# An antibody Fv against an acyl carrier protein

Our target was an acyl carrier protein from Streptomycetaceae, with this sequence: MITVTTGITSTGAILERVTAMLEEKLGLLPEEVTPQARFKEDLGLDSLDMVELLTIVETELGTAVDDEVALSLATIGDVLDYLAAHRPTGAGA

The binder was an antibody Fv of 233 residues, and it began as: VH: EVQLVESGGSVVQPGRALRLSCAASGITLSNYDMYWVRQAPGKGLEWLGYISDDGDSIYYADSVKGRFTISRDNSKNTLYLQMNSLRIEDTAVYYCAKGLDDDDGVFRGLDVWGQGTTVTVSS VL: QSVLTQPRSVSGSPGQSVTISCTGTSSGVGRLRYVSWYQQHPGKAPKFMIYDDSKRASGVPDRFSGSKSGNTASLIISGLQAEDEADYYCSSSIRGPRPVFGGGTQLTVL

This is the structural model for those sequences.
């Protein structure tokens, strides 16, 4: 990501917001939220939890995510990478 | 008839360890997710931990994490709870229980319970 | 304190109906997912009564019913009998296979 800000700053802001939502909505601990953590195998999310996860992603994006993309999001890192690549730029700002 | 029978409860001093067993009959334990739940005197039910049918996923309540270990021995059709560093607040009746799952692994309830085994931690 | 809130006690007369509530939160560890209900007589293990919010477990009389609306699940016991005097617990999972129990409700049949 090449912006007027560094990608590290942008990634850190996304991580902080996503971490807060994961903790609040799915009960994850901060130490569980690592880029390598797999939602099902490492974090123990079931199919209902995965629906909630998708809701978190869509809230951050401001738009729906199709099923094929949702299936490709296997780790926290996958979510962060997807959000970094697809987050809306400030429309009209 | 499906039955779960807990054993191993006793009176122990704080800081000691104790191992509980849950023997199953009428079912093959390796086909089911299994749970430990306790109930302190005059108190409600408290979930302690979970072990998946294949044994690859094990989760604990925060109150016992790091002190309690769940395992299973499929050749003996038996579930275990190893309790280390016991505290007075661990005094309770301990139950094992069988999960009621669906194809997506979603928790839907505990359909078979043992009768419980009593652990008393006192000085 | 449980994140699922139940009344401490309820009472009813034989033949009447009682409702035991179980209130969760809209999100987090207290949100209601599939709700199950358990009956516990003094000195006995809990007995599985209701699952999937409203389905009766095998052998449970149809005077026991369950429902869920918004953040509140309800166990309804109609045609109350003396043997229904017991403690009742609701349960729902939080993340994956991690159940939480309500604090329990003591039902007295007068």

Every structure and binding effect here is a prediction, and nothing was measured. H: and L: mark the binder's heavy and light chains, each numbered sequentially, and residues without a prefix are the target's.

The site covered two stretches of the target. One ran from helical Glu23 to Leu26 into a loop at Gly27 and Leu28, with Glu32 just beyond. The other ran from helical Lys40 to Leu43, through a loop of Gly44, Leu45 and Asp46, and into another helix at Ser47, Leu48 and Asp49. This was an acidic surface, interspersed with leucines.

At the start, CDR-L1 and CDR-L3 met those acids with L:Arg31, L:Arg33 and L:Arg95. L:Tyr34 and H:Val106 lay against Leu48, and H:Tyr59 against Gly44. A script chose the swaps, and each mutant was compared with the working design, meaning the best one up to that point.

## Around the rim of the site

Consider L:S27G. Relative to the starting design, it lowered the predicted affinity. L:Ser27, in CDR-L1, had only grazed Glu24 and Lys25, and with glycine there the complex could not be modelled reliably. Glycine can loosen a loop, but such faint contacts did not explain the loss.

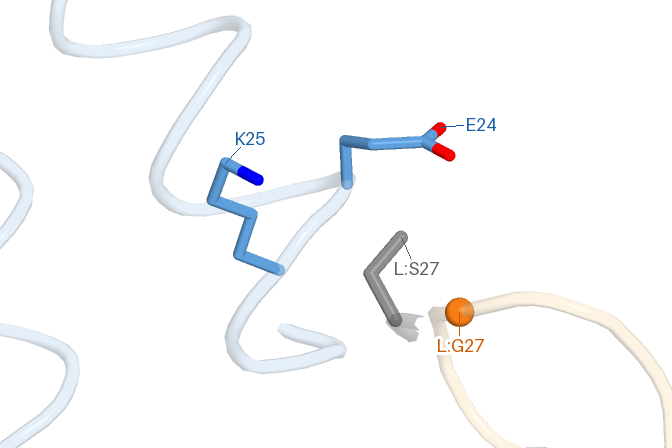
L:S27G beside the target's Glu24 and Lys25, with the old side chain in gray, the new one in orange and target residues in blue. Only one of the repeated predictions is pictured each time, with dashes for its possible hydrogen bonds; the text counts only contacts that most of the models share.

Were the binder to take on H:S57I, the predicted result would be about the same binding. Neither the serine nor the larger, greasier isoleucine kept up any contact with the target from this spot in CDR-H2. Nearby, H:Tyr59 gained a hydrogen bond to the backbone of Lys40, to no evident benefit, and the swap was set aside.

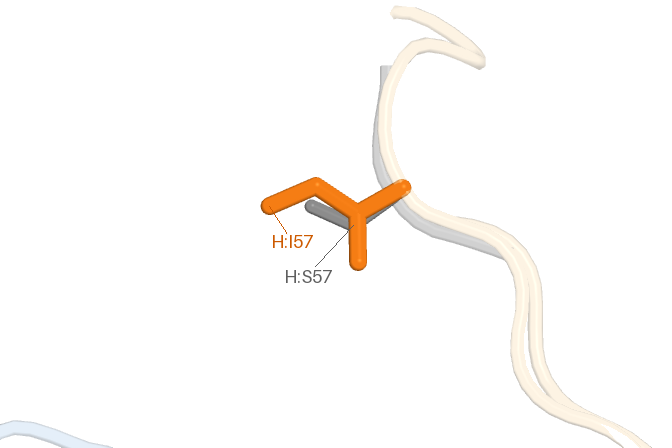
H:S57I, with the old binder laid onto the new pose and no target residue close enough to be drawn.

For L:P97D, the model expected binding to fall. L:Pro97, in CDR-L3, had brushed Gly44, and the mutant had no dependable placement on the target. Aspartate removed proline's restraint on the backbone and brought a negative charge toward an acidic surface. Either could have been the cost.

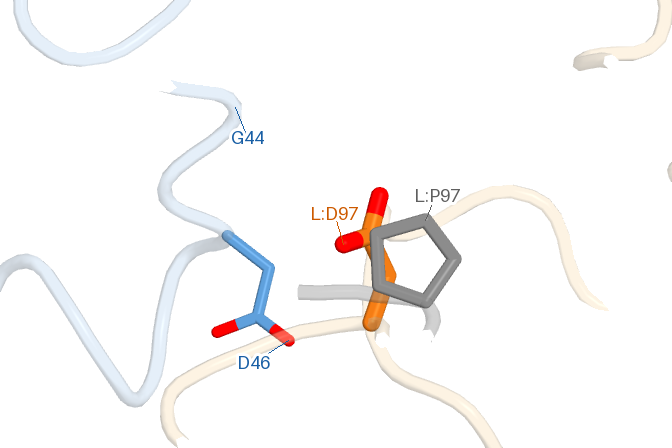
L:P97D laid onto the earlier design's pose, with the target's Gly44 and Asp46.

Next we examined H:G105S, which diminished predicted binding. H:Gly105, in CDR-H3, had just reached Asp46, and with serine the arrangement of the complex became uncertain. Perhaps the loop needed a bend that glycine makes easily, or had no room for a side chain.

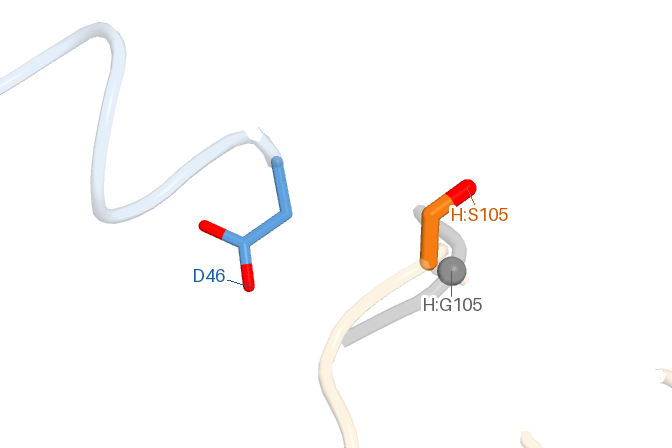
H:G105S beside the target's Asp46.

If edited by L:S27N, the binder was predicted to hold the target less strongly. Serine's light touch on Glu24 and Lys25 gave way to a complex too uncertain to read. Both a smaller and a larger residue had now fared worse here, for reasons the contacts did not reveal.

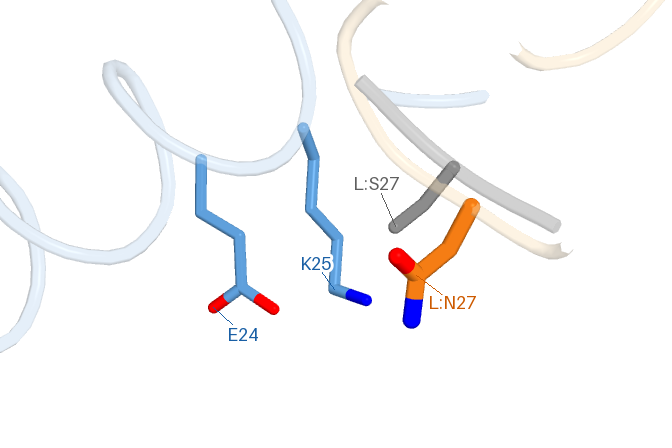
L:S27N laid onto the earlier design's pose, with the target's Glu24 and Lys25.

## The light chain's loops

Then came L:R95N + L:R98K: predicted binding deteriorated. From CDR-L3, L:Arg95 had formed a salt bridge with Glu32, hydrogen-bonded to the backbone of Gly27 and Leu43, and rested against Leu28 and Leu45. L:Arg98 had only skimmed Leu43. The mutant gave no trustworthy pose. Short, neutral asparagine seemed the likelier culprit, although the paired swaps could not be separated.

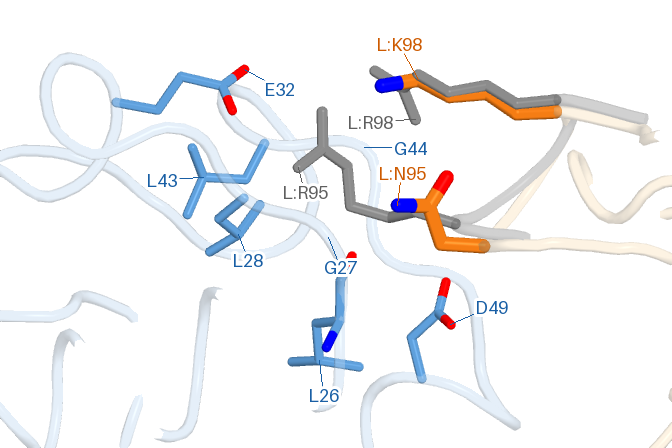
L:R95N + L:R98K laid onto the earlier design's pose, with target residues including Gly27, Leu28, Glu32 and Leu43.

Take L:V29Y, which lowered the computed affinity relative to the working design. L:Val29, in CDR-L1, had sat against Gly27, where the lack of a side chain lets a partner come close to the target's backbone. Tyrosine may have been too bulky for that approach, though the modelled complex was too doubtful to show it.

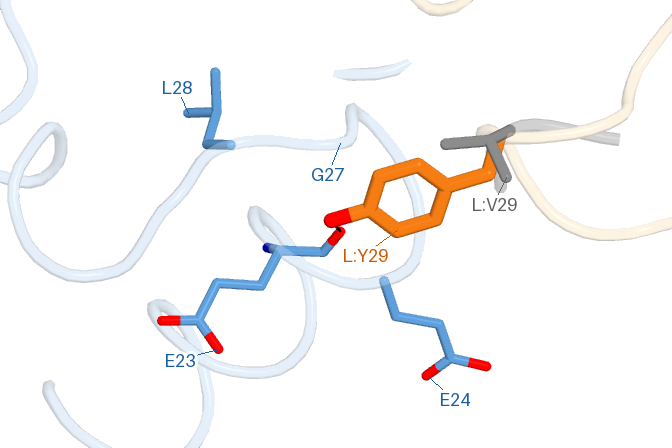
L:V29Y near the target's Glu23, Glu24, Gly27 and Leu28.

Giving the binder L:R33Y + L:R98S led to a predicted loss of binding. L:Arg33, in CDR-L1, had made salt bridges with Asp46 and Asp49, while L:Arg98 was marginal at Leu43. No clear binding mode emerged for the mutant. Tyrosine cannot replace a salt bridge, but both swaps removed positive charge, so neither could be blamed alone. The starting design remained the working design.

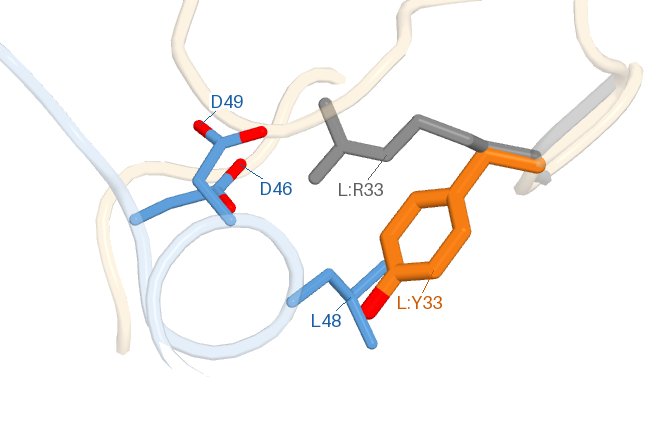
L:R33Y laid onto the earlier design's pose, with the target's Asp46, Leu48 and Asp49.

## Along the stretch from Asp42 to Asp49

For H:Y59F, binding was expected to rise. In CDR-H2, the tyrosine had leaned on Gly44, whereas phenylalanine lay against Asp42 and Leu43 as well. Across the interface, L:Arg95 gained packing against Leu26. The swap removed only a hydroxyl, which is costly to bury without a partner, and this may have let the ring settle more fully onto the target. This mutant became the working design.

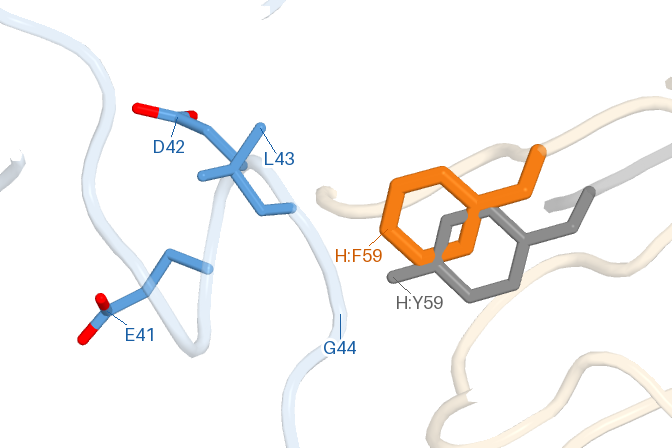
H:Y59F with the target's Glu41, Asp42, Leu43 and Gly44.

We then looked at L:R95H, and predicted binding was greatly diminished. In the working design, L:Arg95 hydrogen-bonded to the backbone of Leu26, Gly27 and Leu43, nestled among Leu26, Leu28 and Leu45, and paired with Glu32. With histidine, the binder could not be placed with any assurance. Being shorter and mostly uncharged, it probably could not tie the two stretches of the site together.

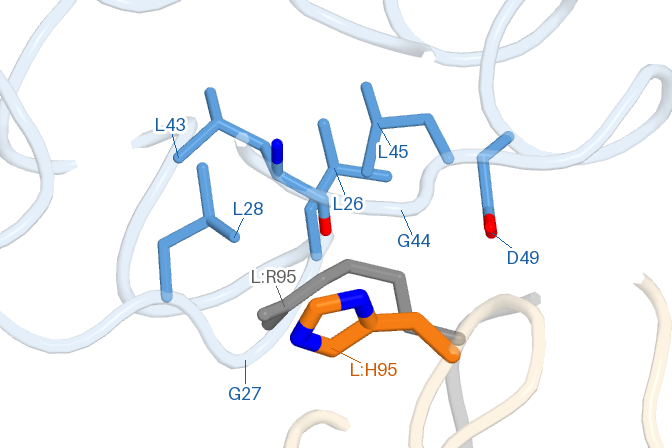
L:R95H among target residues including Leu26, Gly27, Leu28, Leu43 and Leu45.

If it carried L:R95L, the binder was expected to bind far less strongly. Leucine might have suited the target's surrounding leucines, but its side chain could supply neither arginine's hydrogen bonds nor the charge for Glu32. The pose was again unresolved. Hydrophobic packing alone was apparently not enough.

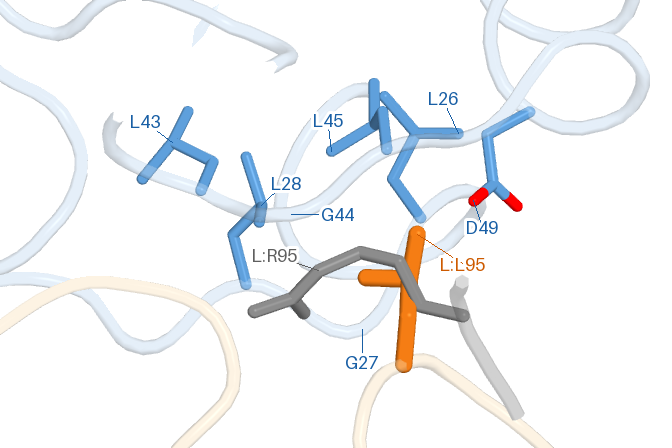
L:R95L among target residues including Leu26, Gly27, Leu28, Leu43 and Leu45.

Back in CDR-H3 came H:V106Y: computed binding worsened against the working design. Valine had fitted against Asp46 and Leu48, while the tyrosine mutant found no convincing position. A plausible reading was that this spot suited a compact hydrophobic group and could not accommodate a long ring.

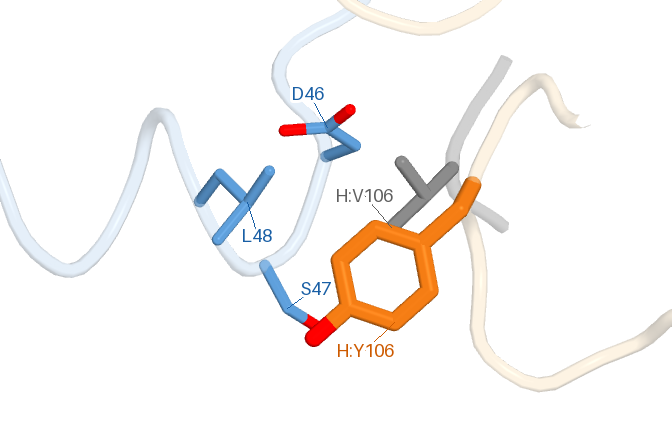
H:V106Y beside the target's Asp46, Ser47 and Leu48.

Now consider L:G96P, which sharply lowered the predicted affinity. L:Gly96 had used its backbone to hydrogen-bond with Asp49, and the proline mutant left no reliable complex to inspect. Proline has no amide hydrogen to donate, and it restricts the backbone. It likely removed that bond and may also have distorted the loop next to L:Arg95.

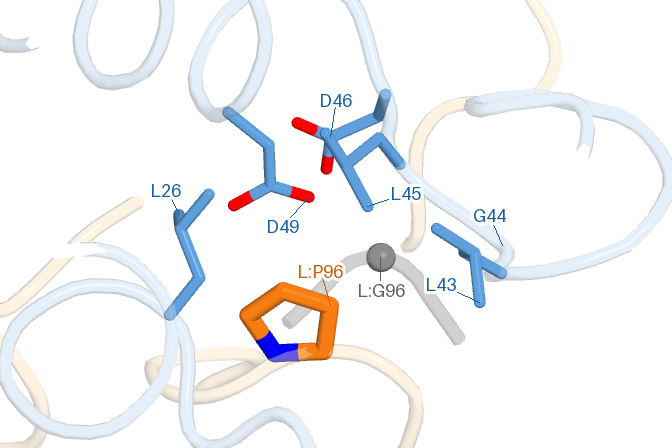
L:G96P laid onto the earlier design's pose, with target residues including Leu45, Asp46 and Asp49.

Were the binder to adopt L:R95K, the model foresaw a large loss of binding. Lysine kept the positive charge that had met Glu32, yet it too produced no credible pose. Arginine's flat guanidinium group reaches farther and can donate hydrogen bonds to several backbone carbonyls at once. Together with the histidine and leucine mutants, this suggested that the position needed that geometry as well as charge.

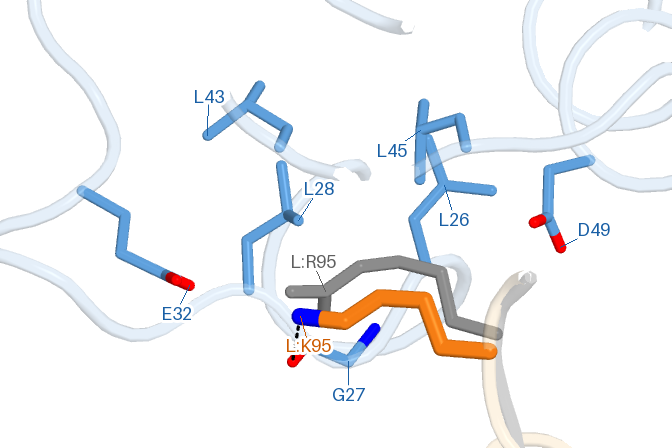
L:R95K among target residues including Leu26, Gly27, Glu32 and Leu43.

With L:P97E, binding was expected to drop. L:Pro97 now rested on Gly44, and with glutamate the complex was poorly defined. This echoed the aspartate mutant, so a longer acid was no remedy. As both swaps added negative charge and removed the ring, we could not tell which mattered more. The working design still carried only H:Y59F.

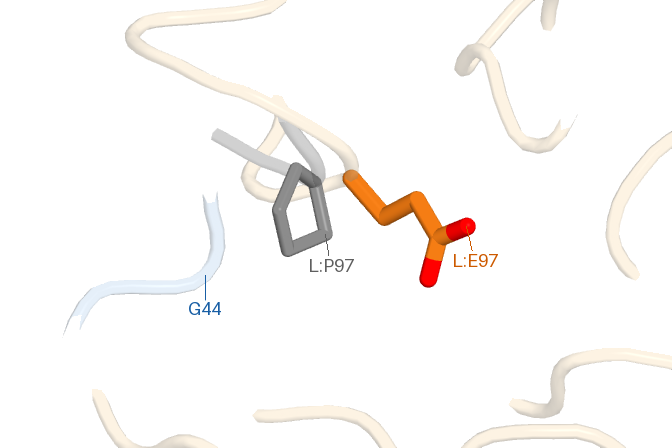
L:P97E beside the target's Gly44.

## The flanking loops and CDR-H3

Here we examined H:S57I + L:S27G, and the pair enhanced predicted binding. H:Ile57 grazed Glu41, much as serine had in the working design, and L:Gly27 just reached Glu24, where serine by then had no lasting contact.

The larger changes lay elsewhere. L:Gly28 recovered the backbone hydrogen bond to Glu24 seen at the start, L:Val29 returned to Gly27, and L:Arg31 settled against Lys25. Meanwhile L:Arg95 gave up its hydrogen bond to Leu26 and its packing against Leu26 and Leu45. A more flexible CDR-L1 may have reseated itself, but neither swap could take the credit. Singly, before H:Phe59 was present, the isoleucine had been about neutral and the glycine unfavorable, so their effect seemed to depend on context. Both were carried into the working design.

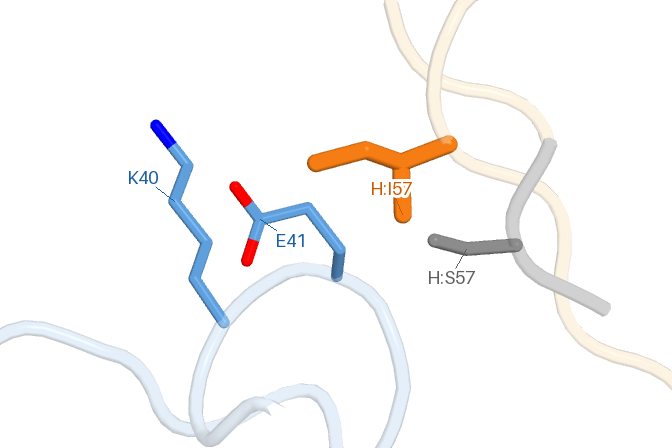
H:S57I with the target's Lys40 and Glu41.

If edited further by H:F107W, the binder was predicted to bind more strongly. In CDR-H3, phenylalanine had scarcely reached Asp46, whereas the tryptophan residue made a backbone hydrogen bond to it. H:Gly105 also gained a hydrogen bond with Ser47, backbone to backbone. In exchange, H:Val106 lost its packing against Asp46, and H:Phe59 its packing against Leu43. Since the new bonds involved backbone, the larger ring may have helped indirectly, by changing how the loop sat. This swap was kept.

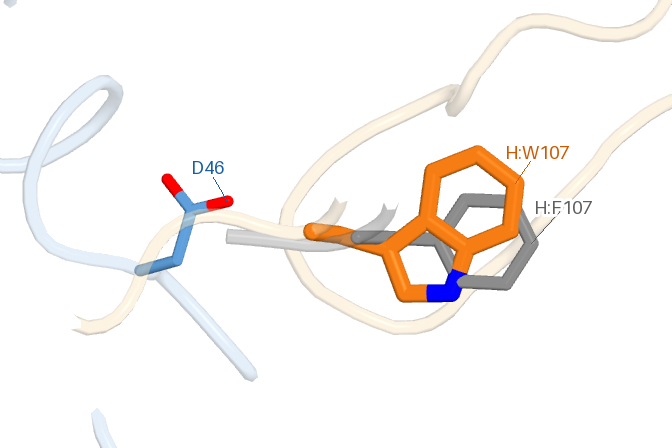
H:F107W beside the target's Asp46.

## What this target wants from a binder

The best design carried H:S57I + H:Y59F + H:F107W + L:S27G. Its predicted binding was far better than that of the start, although its modelled interface was only moderately certain.

Its sequence was: VH: EVQLVESGGSVVQPGRALRLSCAASGITLSNYDMYWVRQAPGKGLEWLGYISDDGDIIFYADSVKGRFTISRDNSKNTLYLQMNSLRIEDTAVYYCAKGLDDDDGVWRGLDVWGQGTTVTVSS VL: QSVLTQPRSVSGSPGQSVTISCTGTSGGVGRLRYVSWYQQHPGKAPKFMIYDDSKRASGVPDRFSGSKSGNTASLIISGLQAEDEADYYCSSSIRGPRPVFGGGTQLTVL

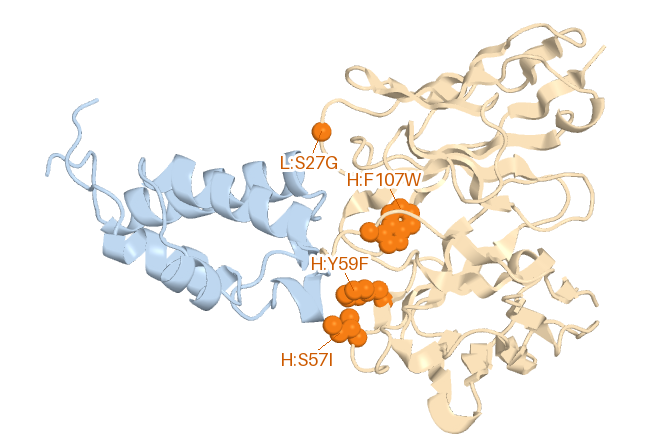
The whole final complex, with the target in pale blue, the binder in pale orange and the side chains that differ from the start as orange spheres.

Above all, the predictions favored arginine at L:95, reaching Glu32 and the backbone of Gly27 and Leu43. Even lysine could not stand in for it. L:Arg31 and L:Arg33 supplied positive charge at Asp49, and L:Arg33 at Asp46 too, though neither was tested alone.

They also favored close backbone contact, with glycine at L:96 by Asp49 and at H:105 by Ser47. Compact side chains suited the neighboring surfaces: L:Val29 on Gly27, H:Val106 on Leu48 and L:Pro97 on Gly44. Aromatic rings were preferred at particular places, with phenylalanine at H:59 along Glu41, Asp42 and Gly44, and tryptophan at H:107 by Asp46. H:Ile57 and L:Gly27 were favored only as a pair, with H:Phe59 already present.

The predictions argued against replacing L:Arg95, putting proline at L:96 or serine at H:105, exchanging either of those valines for tyrosine, and placing an acid at L:97, facing an already acidic target.